# A nanobody on the strands of a Holliday junction resolvase

The surface this nanobody covers is mostly a stretch of β-strands, where aromatic and aliphatic side chains lie among charged ones, with loops and a bit of helix alongside. It belongs to a Holliday junction resolvase from Lactobacillaceae.

Target sequence: MFSFDIEPLAQARPRIAPRPYPHIYDPNNVKKYKEELHSLAVQKMKESGLKLFDGALFIKISFYRPIQKSVSKKEHARRSIGHVLPVKKPDLDNYIKSTLDALNGAIWTDDAIIVDMFTRKRYSEQPRIDVEVLEIG

Starting nanobody: QVQLAETGGGLVQPGGARTLSCAASESIAGFYFMGWYRQAPGKPRELVAEIMSDGTTTYGDSLKGRFTISRDNAANTVNLQMNNLAPEDTALYYCNALVKRGGELVQYWGQGTQVTVSS

This is the structural model for those sequences.
Amino acid sequence: MFSFDIEPLAQARPRIAPRPYPHIYDPNNVKKYKEELHSLAVQKMKESGLKLFDGALFIKISFYRPIQKSVSKKEHARRSIGHVLPVKKPDLDNYIKSTLDALNGAIWTDDAIIVDMFTRKRYSEQPRIDVEVLEIG
Amino acid sequence: QVQLAETGGGLVQPGGARTLSCAASESIAGFYFMGWYRQAPGKPRELVAEIMSDGTTTYGDSLKGRFTISRDNAANTVNLQMNNLAPEDTALYYCNALVKRGGELVQYWGQGTQVTVSS
């Protein structure tokens, strides 16, 4: 199990730059997030003595997002103990997209080998991403 | 067709302990994970604990290290040791499992066992 002490960041709409030629790129915050998460994952794989996974994978990912500071103290308490689920943006699929992109070449060779996935998003006072990997083939 | 049967619920005093057990109708060795969720009235089901087929464990944030999940492949069970119980732990506790069947992921749920922590 890998636990990354980083706030989950959803994939944002790519931007188009006209120069030097028309091309697509991530907003700066998304780029920095992916670079930071990739580096954290490389370090955890090294500390665990693990090689990149290259067989068929089942993965389980839990995204723990921060509680908005703008909510009441009562609502903050309810979210911190799991009594409220995050039913607003960012969408879970955008959390998945940015995070799988970041973990390519860090945990697994390519996300094309992920054949089964289970994911969820939750509030937490300790924002993080938990990733669990089973090699199944 | 996987059947999950929870046992060990009941009434407990604050500060008490209790072990919940979940028996599966078939071998659990090949399940991707098994776990426990709980649901208090008017609340969503919240994660309590999960254990992967390789033995790795995950816990919900609200548990503060008071709960321990374990598996017993010989008995075909997954157990939840709950310590230092408080009234906020009062809930219906569900066992679940994620299993691959015929190329599909299938989630199975038990019927739940009530744990009530009285003042």

Every structure and binding outcome here is a prediction, with no measured affinity behind it. Numbering runs sequentially along each chain instead of following an antibody scheme. Mutations are always in the nanobody, and each mutant is built on and compared with the reference, the best design so far.

## Across the strand face

Problem: What do threonine 58 to arginine and leucine 98 to tyrosine do to binding? Thr58 in CDR2 hydrogen-bonds to the target's Glu132, and Leu98 in CDR3 rests on the target's Phe58 and Phe118.

Solution: Predicted binding drops sharply, and no reliable pose emerges. Either larger side chain may crowd the interface, so the starting design remains the reference.

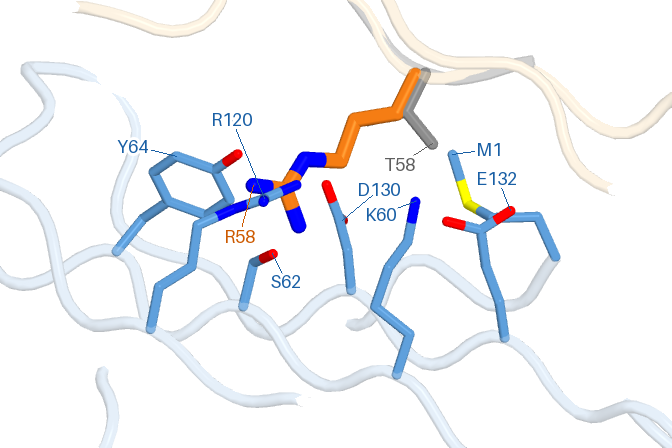
Threonine 58 to arginine, overlaid on the reference pose near the target's Lys60, Arg120 and Glu132, with the old side chain gray, the new one orange and target residues blue. Here and below, any dashes link polar atoms that lie close in one sampled model; the description keeps to bonds found in a majority of the models.

Problem: Is tyrosine 32 to lysine, with glutamate 50 to leucine, worth pursuing? Tyr32 in CDR1 lies against the target's Phe58, Asp116 and Ile136 and hydrogen-bonds to Asp116. Glu50 in CDR2 forms salt bridges with the target's Lys60 and Arg120.

Solution: No, it is predicted to bind far worse. The pose is uncertain, plausibly because an aromatic contact and the charge pairing disappear together.

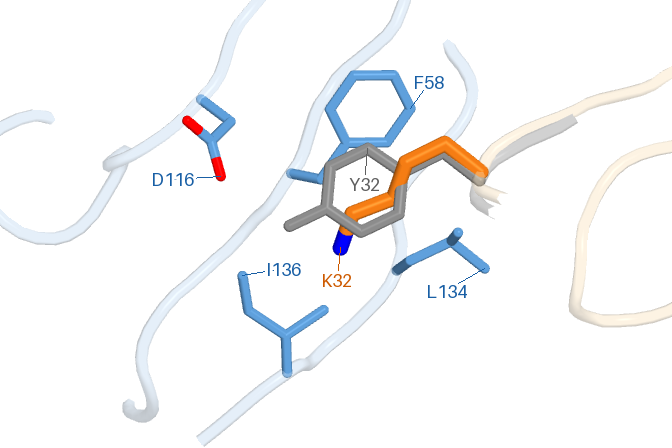
Tyrosine 32 to lysine, overlaid on the reference pose beside the target's Phe58, Asp116 and Ile136.

Problem: After tyrosine 32 to histidine and glutamine 107 to leucine, is binding more or less avid? Tyr32 both packs and hydrogen-bonds, while Gln107 in CDR3 only grazes the target's Phe118.

Solution: Much less avid, the prediction suggests, again without a trustworthy pose. Histidine keeps a ring but may be too short to do tyrosine's job, though Leu107 could share the blame.

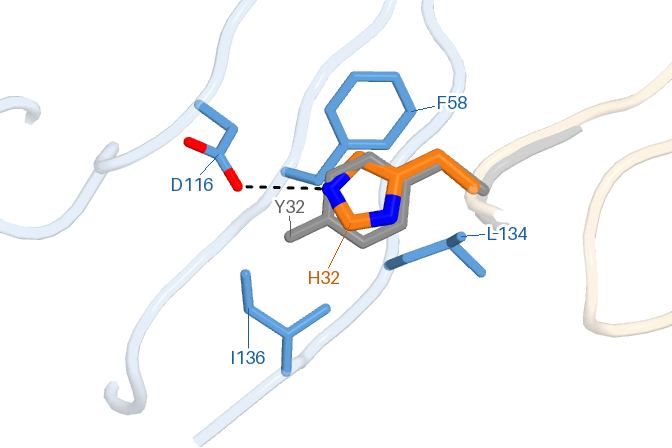
Tyrosine 32 to histidine, with the target's Phe58, Asp116 and Ile136.

Problem: Will threonine 58 to isoleucine and lysine 100 to serine let the nanobody engage more strongly? Thr58 bonds to the target's Glu132, and Lys100 in CDR3 forms a salt bridge with the target's Asp116.

Solution: No, less strongly in the model. Ile58 just brushes the target's Lys60, and Ser100 hardly reaches Asp116. Both polar links go unreplaced, which probably explains the decline.

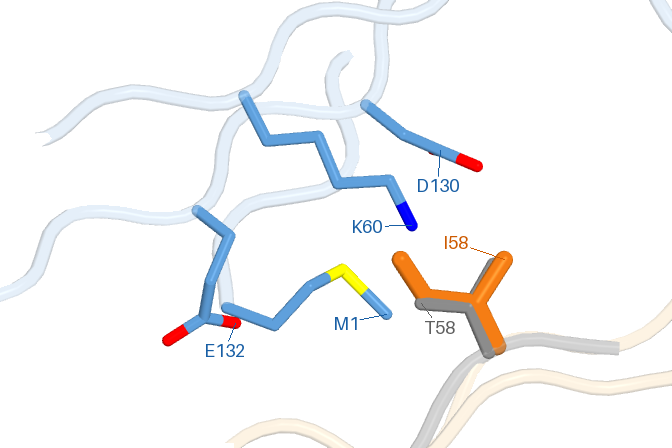
Threonine 58 to isoleucine, near the target's Lys60, Asp130 and Glu132.

Problem: Do phenylalanine 33 to methionine and leucine 105 to lysine weaken the interaction? Phe33 in CDR1 spans the target's Phe58, Lys60 and Phe118, while Leu105 in CDR3 leans on the target's Asp116.

Solution: Yes, the predicted interaction weakens greatly, and the nanobody finds no convincing placement. Flexible methionine may be a poor substitute for a flat ring, but the lysine's effect cannot be separated out.

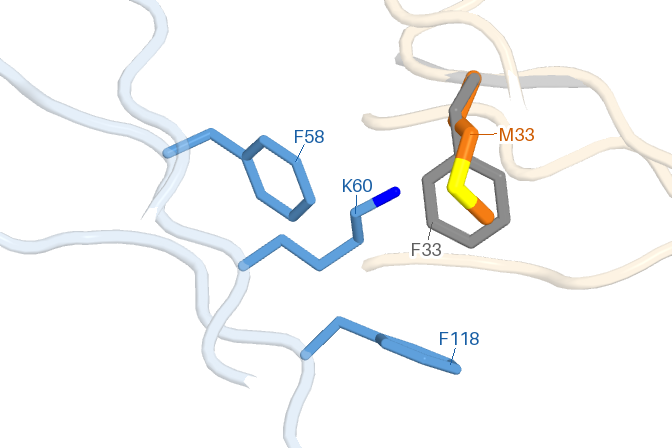
Phenylalanine 33 to methionine, overlaid on the reference pose by the target's Phe58, Lys60 and Phe118.

## Around the target's Leu134

Problem: How does binding respond to aspartate 54 to glutamate and leucine 105 to valine? Asp54 in CDR2 touches the target's Leu134, and Leu105 touches its Asp116.

Solution: Predicted binding is essentially unaltered. Both new residues keep the same partners, so small changes in length seem tolerable here. The reference stays.

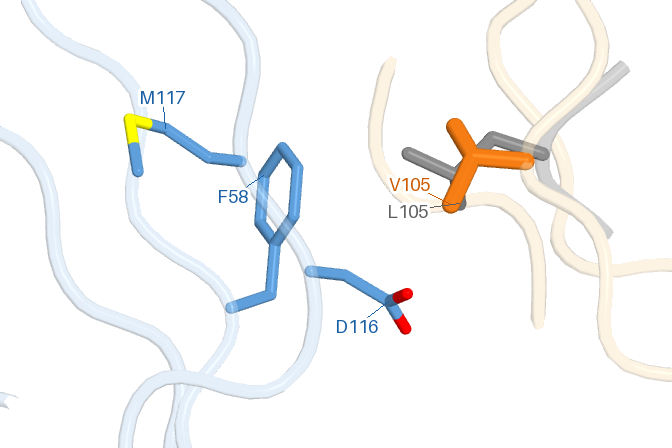
Leucine 105 to valine, near the target's Phe58, Asp116 and Met117.

Problem: Is serine 53 to arginine, with aspartate 54 to asparagine, worth pursuing? In CDR2, Ser53 makes only glancing contact with the target's Leu134, while Asp54 sits against it.

Solution: Yes, it is predicted to bind better and becomes the reference. Both new residues pack against Leu134. Arginine's long stem supplies extra contact, and a more positive loop may suit a strand carrying the target's Glu132 and Glu135.

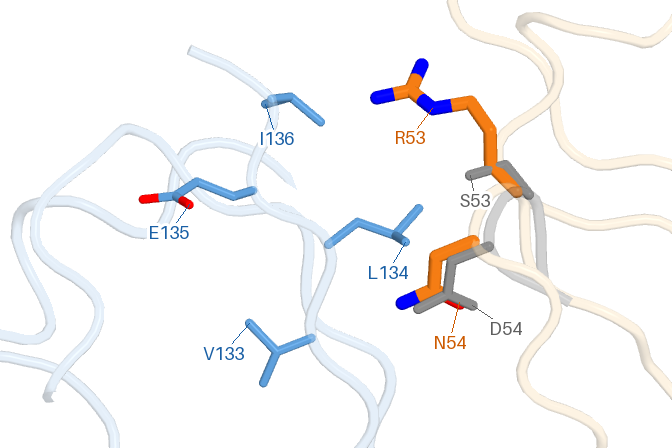
Serine 53 to arginine and aspartate 54 to asparagine, along the target's Val133, Leu134, Glu135 and Ile136.

Problem: Do phenylalanine 33 to isoleucine and arginine 53 to tryptophan make binding more or less avid? Phe33 contacts the target's Phe58, Lys60 and Phe118, and Arg53 its Leu134.

Solution: Far less avid, by the prediction. Trp53 reaches the target's Ile136 as well as Leu134, but Ile33 loses Phe118. The added bulk apparently cannot make up for the missing ring, the missing charge, or both.

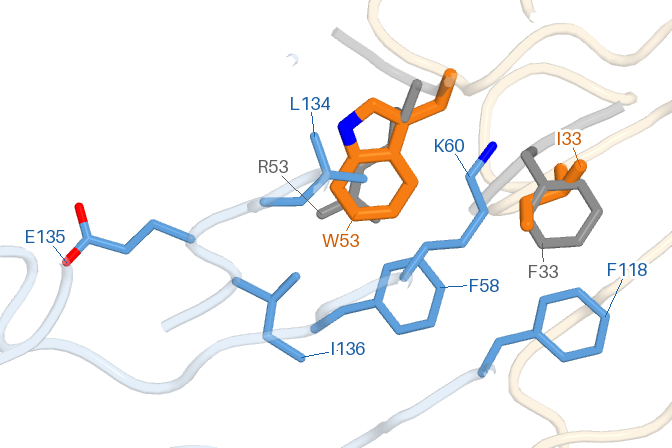
Phenylalanine 33 to isoleucine and arginine 53 to tryptophan, with the target's Phe58, Phe118, Leu134 and Ile136.

Problem: Will arginine 53 to leucine and asparagine 54 to aspartate strengthen engagement? Both existing residues lie on the target's Leu134.

Solution: No, the computed binding is weaker. Both replacements still touch Leu134, so the contacts offer no explanation. Charge might, since the pair turns from positive to negative beside the target's glutamates.

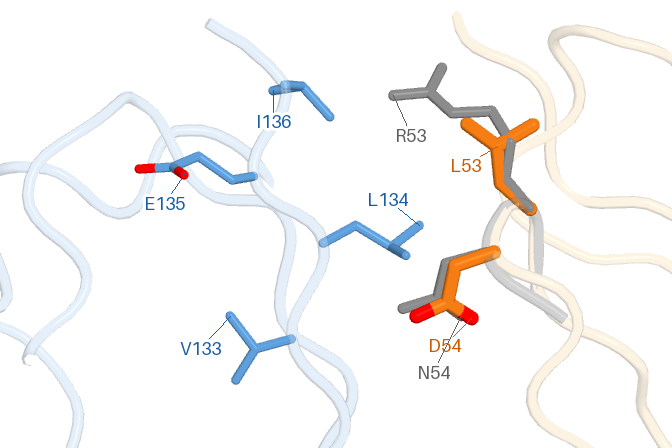
Arginine 53 to leucine and asparagine 54 to aspartate, beside the target's Leu134 and Glu135.

## The target's aromatic patch and its charged neighbours

Problem: Do tyrosine 32 to aspartate and glutamate 50 to aspartate weaken the interaction? Tyr32 packs on the target's Phe58 and bonds to its Asp116. Glu50 pairs with the target's Lys60 and Arg120, though it also sits near the like-charged Glu132.

Solution: Yes, severely in the model, which yields no dependable pose. Asp32 would put a negative charge beside the target's Asp116, and Asp50 may be too short for the salt bridges.

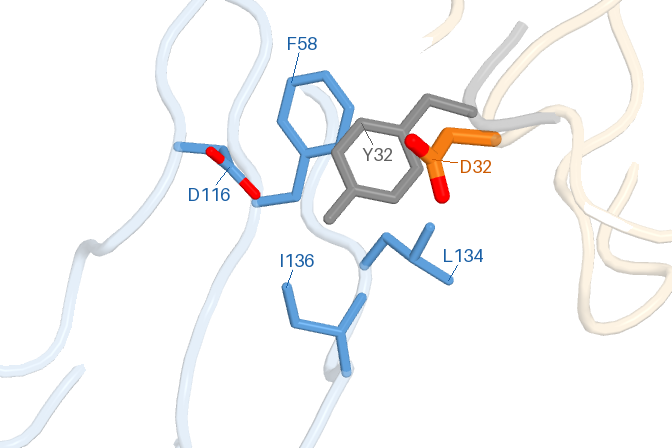
Tyrosine 32 to aspartate, with the target's Phe58, Asp116 and Ile136.

Problem: What follows from phenylalanine 33 to methionine with leucine 98 to tyrosine? Both current residues contact the target's Phe58 and Phe118.

Solution: Predicted binding is greatly reduced. Both replacements keep Phe118 but lose the target's Phe58, and the nanobody's Met52 slips off the target's Lys60 and Leu134. That thinner hydrophobic packing is the likely cost.

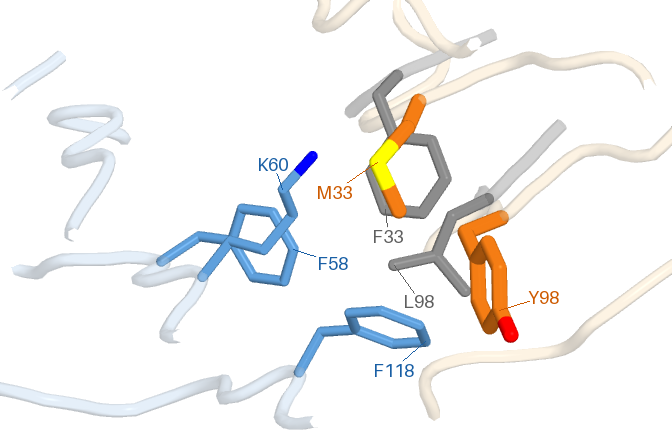
Phenylalanine 33 to methionine and leucine 98 to tyrosine, facing the target's Phe58, Lys60 and Phe118.

Problem: Is phenylalanine 33 to isoleucine, with glutamine 107 to phenylalanine, worth pursuing? Phe33 covers the target's Phe58, Lys60 and Phe118, the last of which Gln107 only skims.

Solution: No, it is expected to bind worse. Phe107 settles on Phe118, and Ile33 keeps both target rings but loses Lys60. In the modelled poses, neither isoleucine nor methionine reaches all three partners, suggesting that phenylalanine's breadth matters.

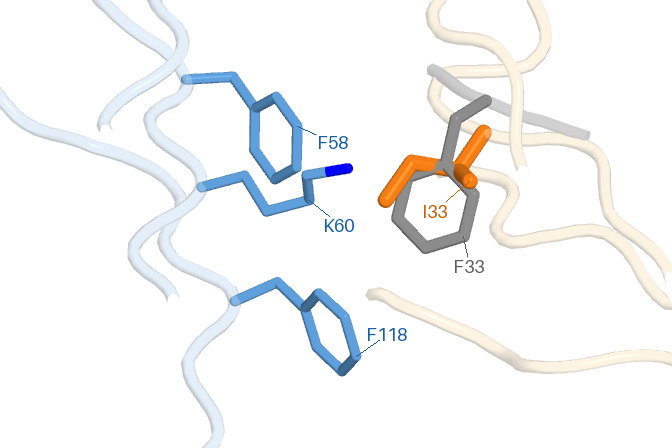
Phenylalanine 33 to isoleucine, with the target's Phe58, Lys60 and Phe118.

## From the target's Glu132 to its Phe118

Problem: After threonine 56 to serine and threonine 58 to leucine, is binding more or less avid? In CDR2, Thr56 rests on the target's Met1, and Thr58 hydrogen-bonds to its Glu132.

Solution: More avid, the model suggests, and this mutant becomes the reference. Ser56 takes over the bond to Glu132, while Leu58 packs against the target's Asp130. The nanobody's Asn54 also gains a hydrogen bond to the backbone of the target's Val133, and its Glu46 meets the target's His83. The handover may be what lets position 58 turn hydrophobic, since the earlier Ile58 mutant had no such replacement bond.

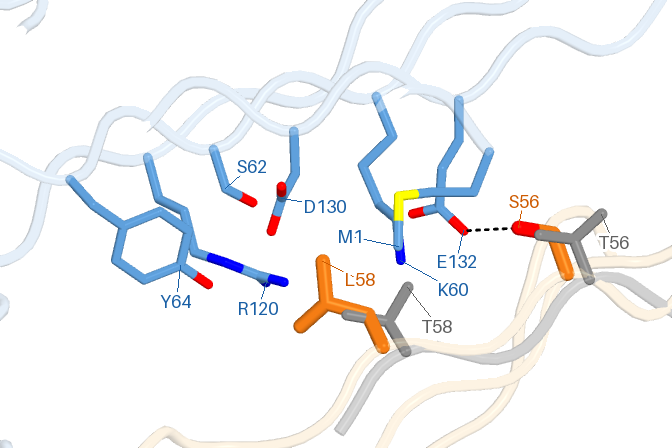
Threonine 56 to serine and threonine 58 to leucine, near the target's Met1, Asp130 and Glu132.

Problem: Will threonine 57 to glutamine and glycine 102 to aspartate strengthen engagement? Thr57 in CDR2 lightly touches the target's Met1 and Glu132, and Gly102 in CDR3 has no lasting contact.

Solution: No, predicted binding is about as strong. Gln57 stays peripheral and Asp102 finds no steady partner, so neither is kept.

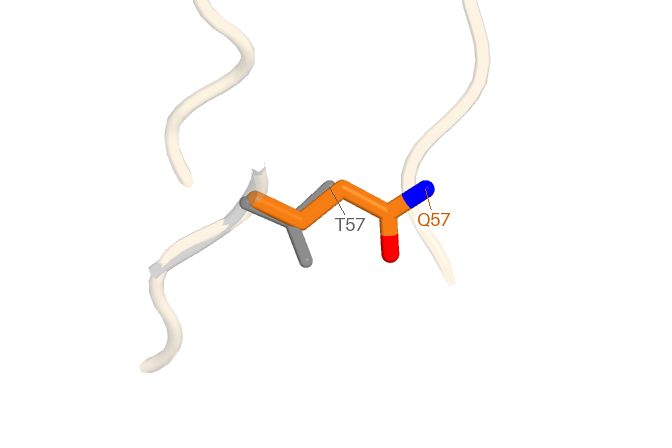
Threonine 57 to glutamine, with no target residue near enough to draw.

Problem: Do threonine 57 to glutamine and leucine 98 to phenylalanine weaken the interaction? Thr57 is at the fringe, by the target's Met1 and Glu132, while Leu98 sits on the target's Phe58 and Phe118.

Solution: No, the predicted interaction tightens, and both mutations are kept. Gln57 again makes little contact and changed little in the previous mutant, which points to Phe98. It keeps both aromatic partners, probably with a broader surface. Tyrosine may have fared differently because of its hydroxyl, although it always came with another mutation.

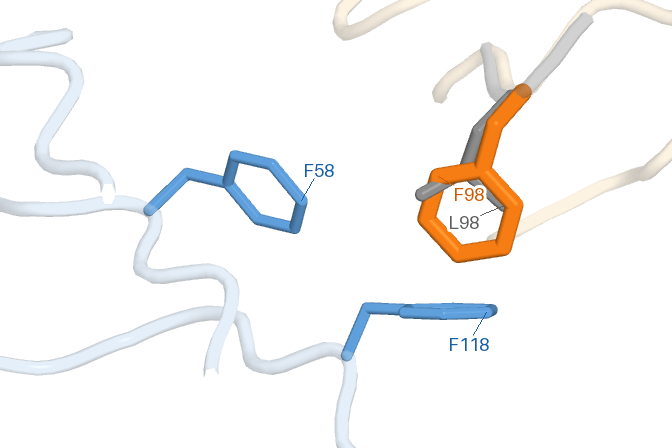
Leucine 98 to phenylalanine, against the target's Phe58 and Phe118.

## The whole interface

That mutant is the best overall, with a confidently modelled interface and far better predicted binding than the start. It carries Arg53, Asn54, Ser56, Gln57, Leu58 and Phe98.

Final nanobody: QVQLAETGGGLVQPGGARTLSCAASESIAGFYFMGWYRQAPGKPRELVAEIMRNGSQLYGDSLKGRFTISRDNAANTVNLQMNNLAPEDTALYYCNAFVKRGGELVQYWGQGTQVTVSS

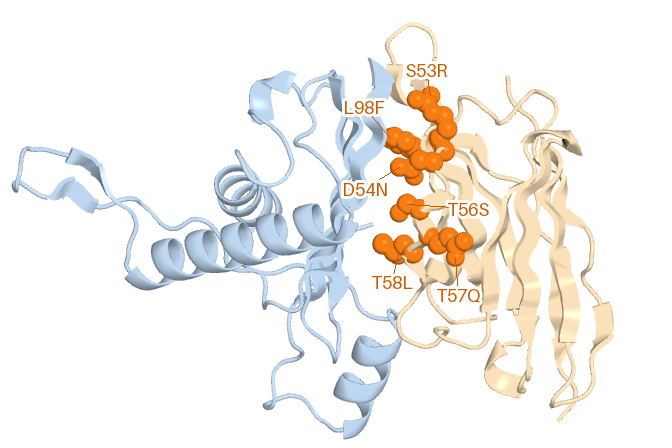
The final complex, with the target pale blue, the nanobody pale orange and side chains that differ from the start as orange spheres.

What does this target want? The predictions favor aromatic cover for its Phe58 and Phe118, supplied by phenylalanines at nanobody positions 33 and 98. They also favor Tyr32, which packs on the target's Phe58 and bonds to its Asp116. Around that core, the preferred designs keep complementary charges: the nanobody's Glu50 against the target's Lys60 and Arg120, and its Lys100 against the target's Asp116.

Along the strand bearing the target's Glu132 and Leu134, the predictions favor a CDR2 with a long positive side chain at 53, a neutral amide at 54, and a small hydrogen-bond donor at 56 paired with leucine at 58.

They disfavor replacing Tyr32 or Phe33, shortening or neutralising Glu50, making the 53–54 pair negative, and giving up polar links without replacements. Because the mutations came in pairs, these preferences are firmer for the combinations than for any single residue.